Researcher: The target is a helix-turn-helix transcriptional regulator from Ruminococcus: MDEITKRQVTIMKKRRKEMGFTQGDIAEEAGITLQQYQNFEYGRRKIANCSTILALRICAALELDPYELVFENGRDFIKRIRDGLK

The starting antibody Fv, with heavy (HC) and light (LC) chains each numbered sequentially, is: VH: QVQLQESGPGLVKPSETLSLTCTVSGGSSGRYLWSWIRQPPGKGLEWIGYINSLLYTNYNPSLKSRVTISVDTAKNQFSLNLNSVTAADTAVYYCARIPLGGELLSGGDDNKSVWGQGTPVTVSS VL: DIVMTQSPLSLPVTPGEPASMSCRSSQSLDEGEGTTPLDWYLQKPGQSPQLLIYLASIRDSGVSDRFSGSGSGTNFTLKISRVEAEDVGVYYCMQRFNGLHTFGPGTKVDIK

Modeller: All structures and binding outcomes here are predicted, not measured.

Researcher: Does the variant with HC Y56L and LC G99R hold on to the target more tightly?

Modeller: Seemingly yes, by prediction, and it becomes the parent. LC Gly99 only grazes target Glu28, whereas arginine lies against target Glu28, Gly31 and Ile32 and hydrogen-bonds to the Gly31 backbone. HC Leu56 keeps the tyrosine's contact with target Arg57 and trades Gly31 for Ala30. Filling the space beside CDR-L3 plausibly helps, though either mutation could be responsible.

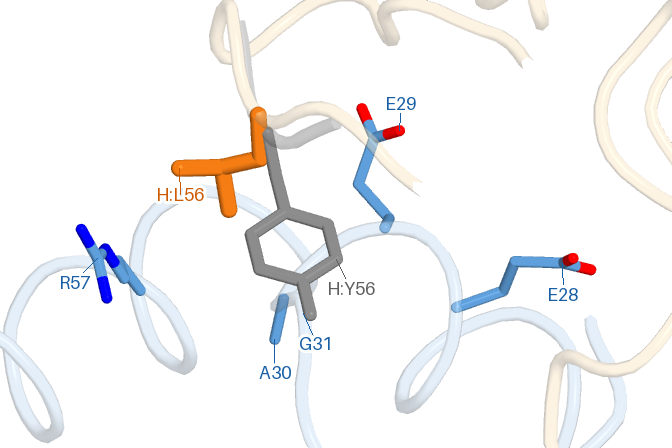
HC Y56L is shown with target Ala30, Gly31 and Arg57, the old side chain gray, the new one orange and the target blue. These views use one predicted model apiece and draw its polar contacts as dashes; the text follows the consensus of the predictions, so the two can differ.

Researcher: Do HC L54M and LC N98R confer improved recognition of the target?

Modeller: No, predicted recognition worsens sharply. HC Met54 keeps leucine's contacts with target Glu29 and Ala60 and adds Arg57 and Ala61. LC Arg98 loses asparagine's hydrogen bond to the target Leu34 backbone and finds no steady partner. These contacts don't readily explain so large a drop.

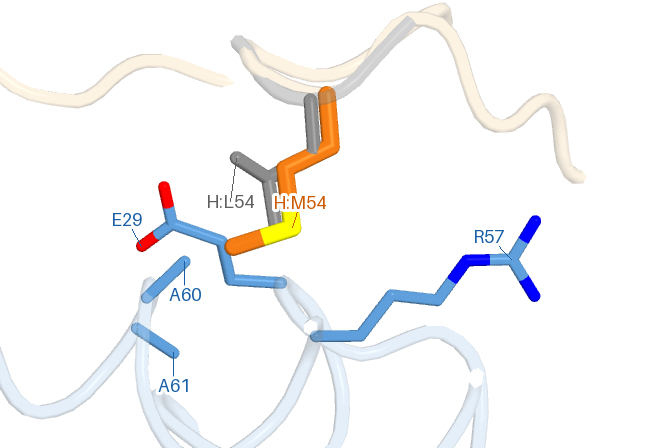
HC L54M is shown with target Glu29, Arg57, Ala60 and Ala61.

Researcher: Which direction does binding move with HC L54I, HC S106N and LC N98S?

Modeller: Downward, in the prediction. HC Ile54 leaves target Glu29 and Ala60 for Arg57, so branching close to the backbone may fit this spot less well than leucine's shape. LC Ser98 lacks the bond to target Leu34, and HC position 106 has no stable contact before or after.

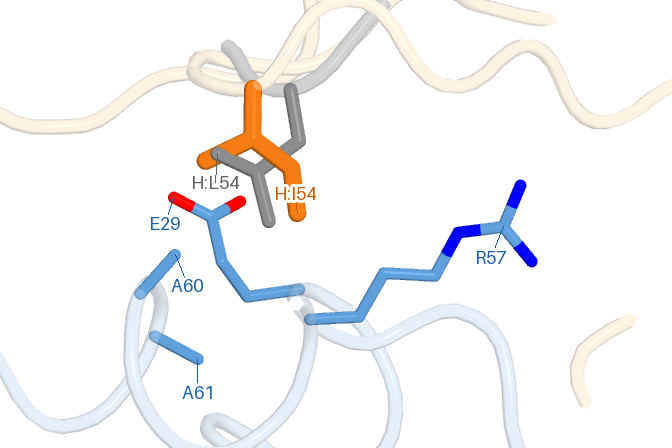
HC L54I is shown with target Glu29, Arg57 and Ala60.

Researcher: Do HC S53Q, HC L54I and LC R99G hurt or help binding?

Modeller: They are predicted to hurt badly. Glycine at LC 99 gives up the arginine's packing and its bond to target Gly31, and LC Arg96 loses a salt bridge to target Asp25. HC Ile54 again shifts to target Arg57, while HC Gln53, like serine, only brushes target Glu29. The costs at positions 54 and 99 may add up.

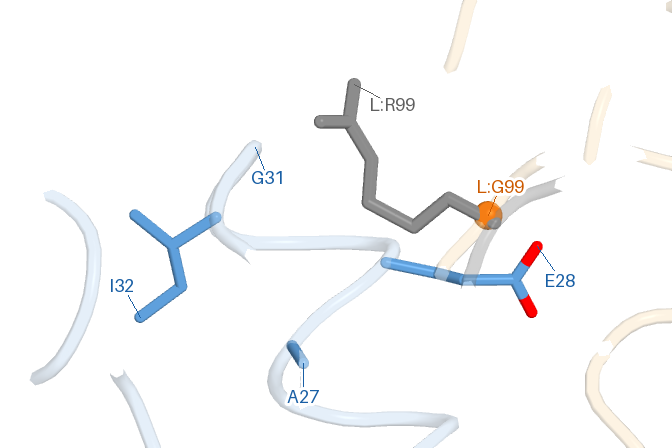
LC R99G is shown with target Glu28, Gly31 and Ile32.

Researcher: Does the variant with HC L54H and LC R96Y grip more tightly?

Modeller: Seemingly not; its modelled grip loosens. HC His54 retains contact with target Glu29 and Ala60 and adds a hydrogen bond to Glu29. LC Tyr96, being neutral, cannot keep arginine's salt bridge to target Asp25, although LC Arg99 gains one to target Glu28. Either the lost charge or a more polar position 54 could be the cost.

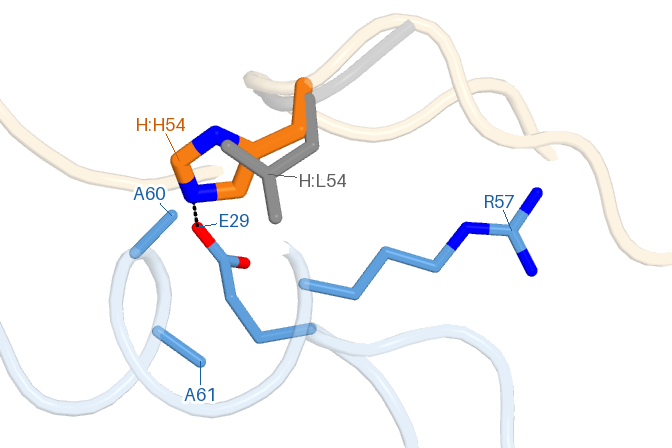
HC L54H is shown with target Glu29 and Ala60.

Researcher: Do HC G101Y and LC T35V improve recognition?

Modeller: Yes, computed recognition improves, and both mutations join the parent. In CDR-H3, HC Gly101 hardly reaches target Asp25, whereas Tyr101 hydrogen-bonds to it through its own backbone. LC Val35 rests on target Thr22 as threonine does, with a methyl replacing the hydroxyl. HC Glu103 also meets target Phe21, and LC Glu31 bonds to the target Gly24 backbone, though the LC Arg96 salt bridge goes. The benefit may come from how the loops settle.

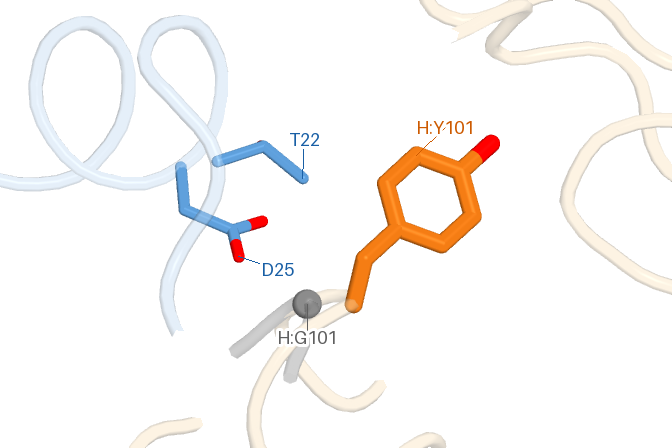
HC G101Y is shown with target Thr22 and Asp25.

Researcher: Which way does binding go with LC E31R and LC E33D?

Modeller: Predicted binding goes down. In CDR-L1, LC Glu31 hydrogen-bonds with target Gly24 and Gln38 and leans on Leu34, while arginine only skims the last two. The shorter LC Asp33 touches target Gln23 but loses the salt bridges to Arg16 and Lys17. This loop probably benefits from being acidic near those basic residues.

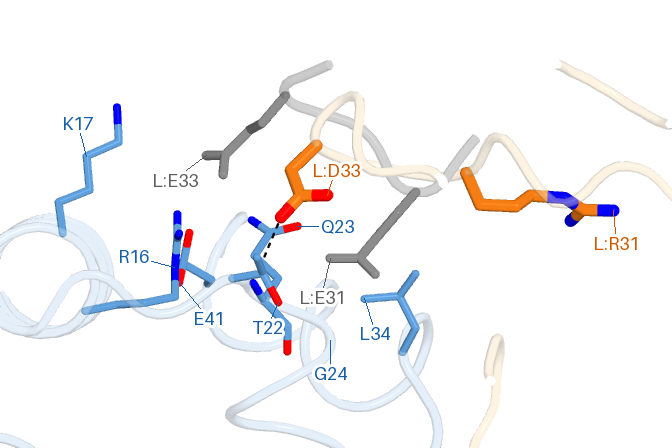
LC E31R and E33D are shown with target Arg16, Lys17, Gln23, Gly24 and Leu34.

Researcher: Say whether HC R31H with HC E103F hurts or helps.

Modeller: The pair hurts predicted binding. HC Arg31, in CDR-H1, forms salt bridges to target Glu29 and Glu63, lies against Phe21 and bonds to the Ala61 backbone. Histidine still hydrogen-bonds to both glutamates but, shorter and mostly neutral, loses the salt bridges and the other two partners. HC Phe103 touches target Phe21 as glutamate does, so position 31 is the likelier cause.

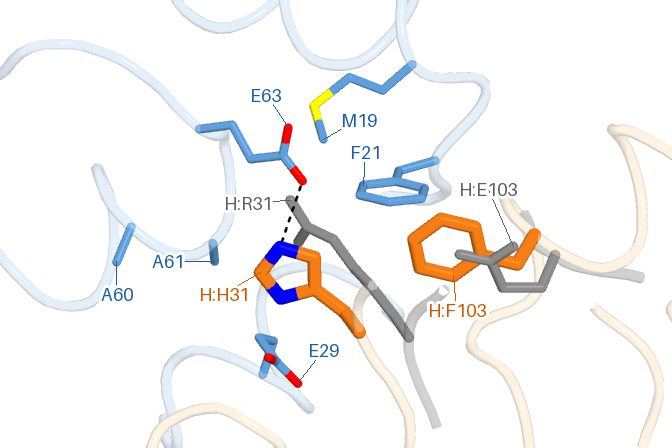
HC R31H and E103F are shown with target Phe21, Glu29, Ala61 and Glu63.

Researcher: Does the variant with HC L100K and LC N98W hold the target more firmly?

Modeller: Seemingly not; its predicted hold weakens. HC Leu100 sits against target Phe21, Asp25 and Glu29. Lysine gains salt bridges to target Glu28 and Glu29 but leaves the Phe21 ring, and LC Trp98 loses asparagine's contact with target Leu34. The new charge pairs may not repay the cost of taking lysine out of water.

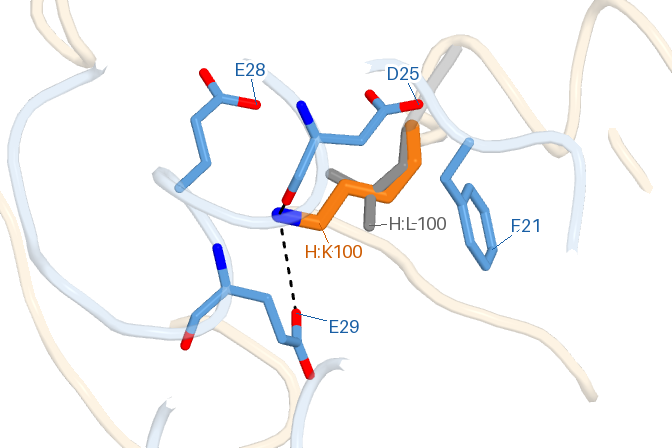
HC L100K is shown with target Phe21, Asp25, Glu28 and Glu29.

Researcher: Is recognition better with HC L54I, HC L56Y and LC E33D?

Modeller: No, it is predicted to worsen. HC Ile54 swaps target Glu29 and Ala60 for Ala30 and Arg57, which HC Leu56 covers in the parent, and the restored HC Tyr56 touches only target Gly31. LC Asp33 keeps both salt bridges here, which points toward the rearranged CDR-H2 packing as the problem.

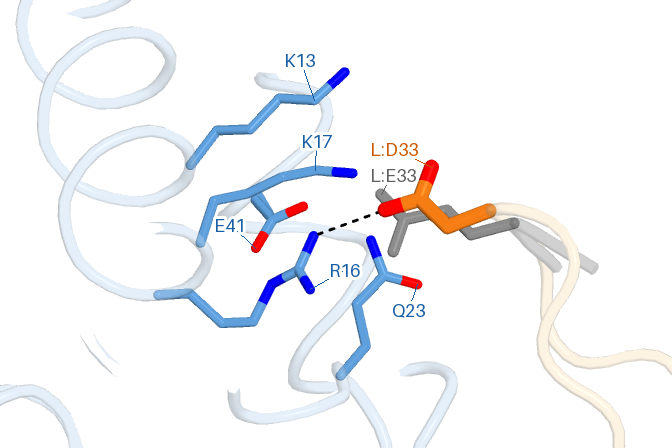
LC E33D is shown with target Arg16, Lys17 and Glu41.

Researcher: Where does binding move with HC R31S and HC L100I?

Modeller: Downward, as computed. HC Ser31 offers just a hydrogen bond to target Glu29 in place of arginine's network across Phe21, Glu29, Ala61 and Glu63. HC Ile100 keeps leucine's partners, although HC Glu103 slips off target Phe21. This again suggests that HC 31 needs length and positive charge.

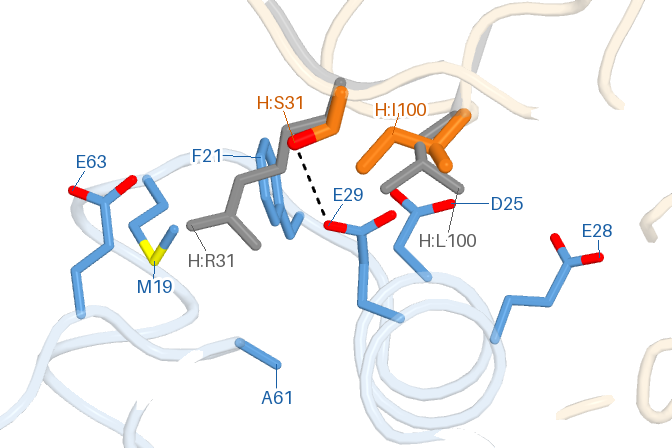
HC R31S and L100I are shown with target Phe21, Asp25, Glu29 and Glu63.

Researcher: Do HC L100Y, LC E33D and LC R99Y help or hurt?

Modeller: They hurt modelled binding. HC Tyr100 keeps leucine's contacts, adding target Glu28 and a hydrogen bond to Glu29. LC Asp33, however, pairs with target Arg16 but no longer Lys17. LC Tyr99 covers target Glu28, Ile32 and Thr33 without arginine's bond to Gly31. With gains and losses mixed, the contacts single out no cause.

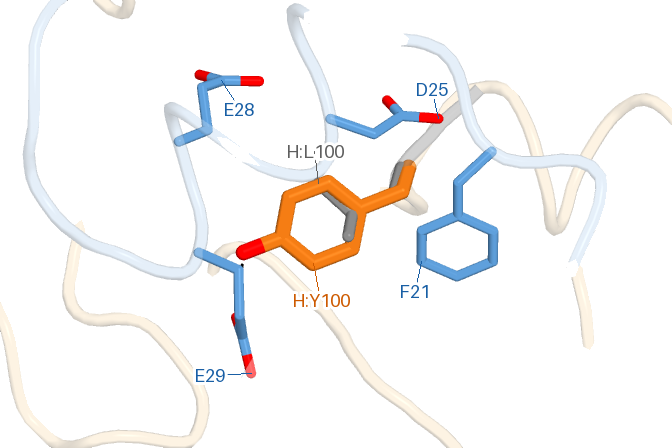
HC L100Y is shown with target Phe21, Asp25, Glu28 and Glu29.

Researcher: Does the variant with HC L54K, HC L56R and HC G102N hold on more tightly?

Modeller: Seemingly not; its computed grip slackens. HC Lys54 forms a salt bridge with target Glu29 but leaves Ala60. HC Arg56 bonds to the target Glu29 backbone, yet replaces leucine's packing with a positive charge near target Arg57, probably a repulsive pairing. HC Asn102 keeps glycine's backbone bond to target Asp25 and reaches Phe21, which HC Leu100 loses.

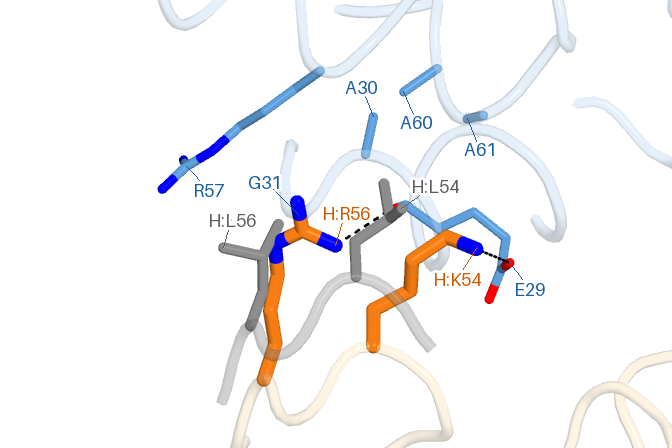
HC L54K and L56R are shown with target Glu29, Ala30, Arg57 and Ala60.

Researcher: Do HC Y101D, HC G108S and LC R99G confer better recognition?

Modeller: No, predicted recognition is far worse. HC Asp101 retains the backbone bond to target Asp25 but sets one negative charge beside another. LC Gly99 strips away the packing along target Ala27, Glu28, Gly31 and Ile32, while HC 108 makes no lasting contact either way. Repulsion and lost packing plausibly compound each other.

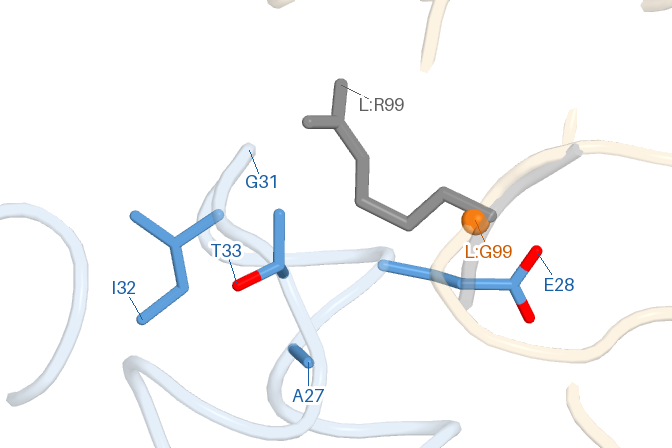
LC R99G is shown with target Ala27, Glu28, Gly31 and Ile32.

Researcher: Which direction does binding take with HC L54F, HC G102V and LC R99G?

Modeller: It is predicted to fall. HC Phe54 adds target Ala61 to leucine's contacts, and HC Val102 adds target Gly20 and Phe21 while keeping the backbone bond to Asp25. But LC Gly99 again vacates its patch, HC Tyr50 comes off target Glu28, and HC Leu100 leaves target Phe21. Those losses appear to outweigh the gains.

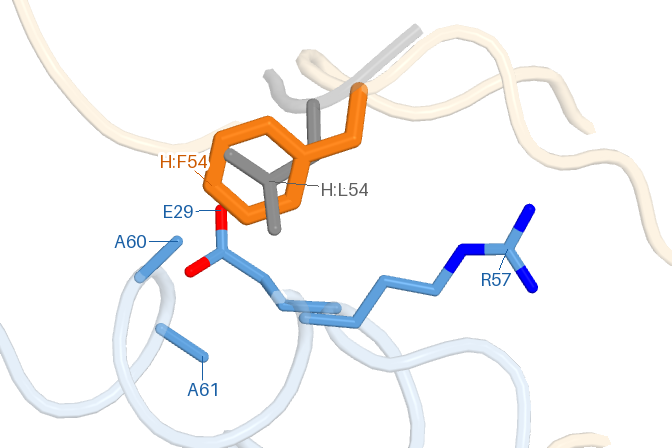
HC L54F is shown with target Glu29, Ala60 and Ala61.

Researcher: Say whether HC Y50L, LC N98A and LC R99M hurt or help.

Modeller: They help predicted binding, and all are carried forward. LC Met99 gives up arginine's bond to target Gly31 and settles on Ile32 and Thr33, a reasonable match for a flexible nonpolar chain. HC Leu50 loses tyrosine's hydrogen bond to target Glu28, and LC Ala98 loses contact with target Leu34. Meanwhile HC Leu33 and Leu100 close in on target Glu28, and the HC Ser53 backbone bonds to target Glu29. Better packing may outweigh the lost bonds, but no mutation can be credited alone.

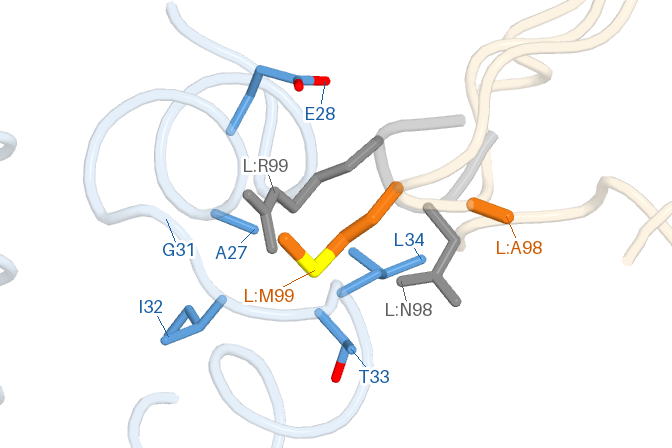
LC R99M and N98A are shown with target Gly31, Ile32, Thr33 and Leu34.

Researcher: Which design is best overall?

Modeller: That latest variant, which differs from the start by HC Y50L, Y56L and G101Y and LC T35V, N98A and G99M. It is predicted to bind far better than the start, with a confidently modelled interface: VH: QVQLQESGPGLVKPSETLSLTCTVSGGSSGRYLWSWIRQPPGKGLEWIGLINSLLLTNYNPSLKSRVTISVDTAKNQFSLNLNSVTAADTAVYYCARIPLYGELLSGGDDNKSVWGQGTPVTVSS VL: DIVMTQSPLSLPVTPGEPASMSCRSSQSLDEGEGVTPLDWYLQKPGQSPQLLIYLASIRDSGVSDRFSGSGSGTNFTLKISRVEAEDVGVYYCMQRFAMLHTFGPGTKVDIK

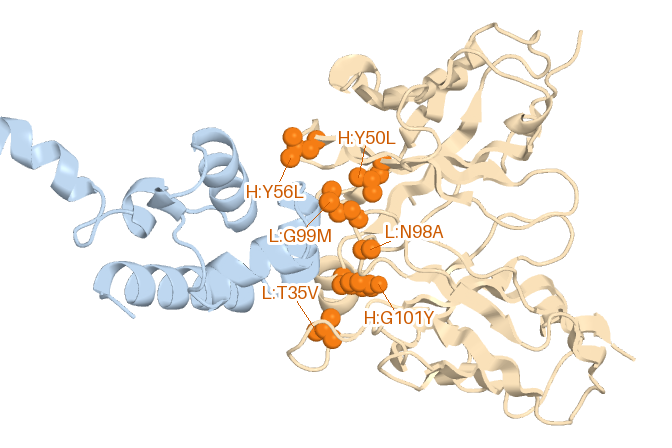
The final complex is shown with the target pale blue, the binder pale orange and the side chains that differ from the start as orange spheres.

Researcher: What does this target want from a binder?

Modeller: Because the mutations come in groups, each preference is an inference. The predictions favor a long, positive arginine at HC 31, reaching target Phe21, Ala61 and Glu63. They favor leucines at HC 54, 56 and 100, covering target Phe21, the helix from Asp25 to Ala30, and Arg57 and Ala60. Polar anchors come from the HC 101 and 102 backbones at target Asp25, and from HC Asn52 and LC His101 around target Glu28.

On the light chain, they favor glutamates at LC 31 and 33, the latter pairing with target Arg16 and Lys17, and a long, flexible side chain such as methionine at LC 99 against target Ile32. The hydrogen bonds from HC Tyr50 and LC Asn98 appear dispensable.

They disfavor glycine at LC 99, short side chains at HC 31, isoleucine at HC 54, and like charges beside target Asp25 or Arg57. Although the site is rich in acidic residues, variants that trade leucine at HC 54 or 100 for a lysine salt bridge are predicted to bind worse.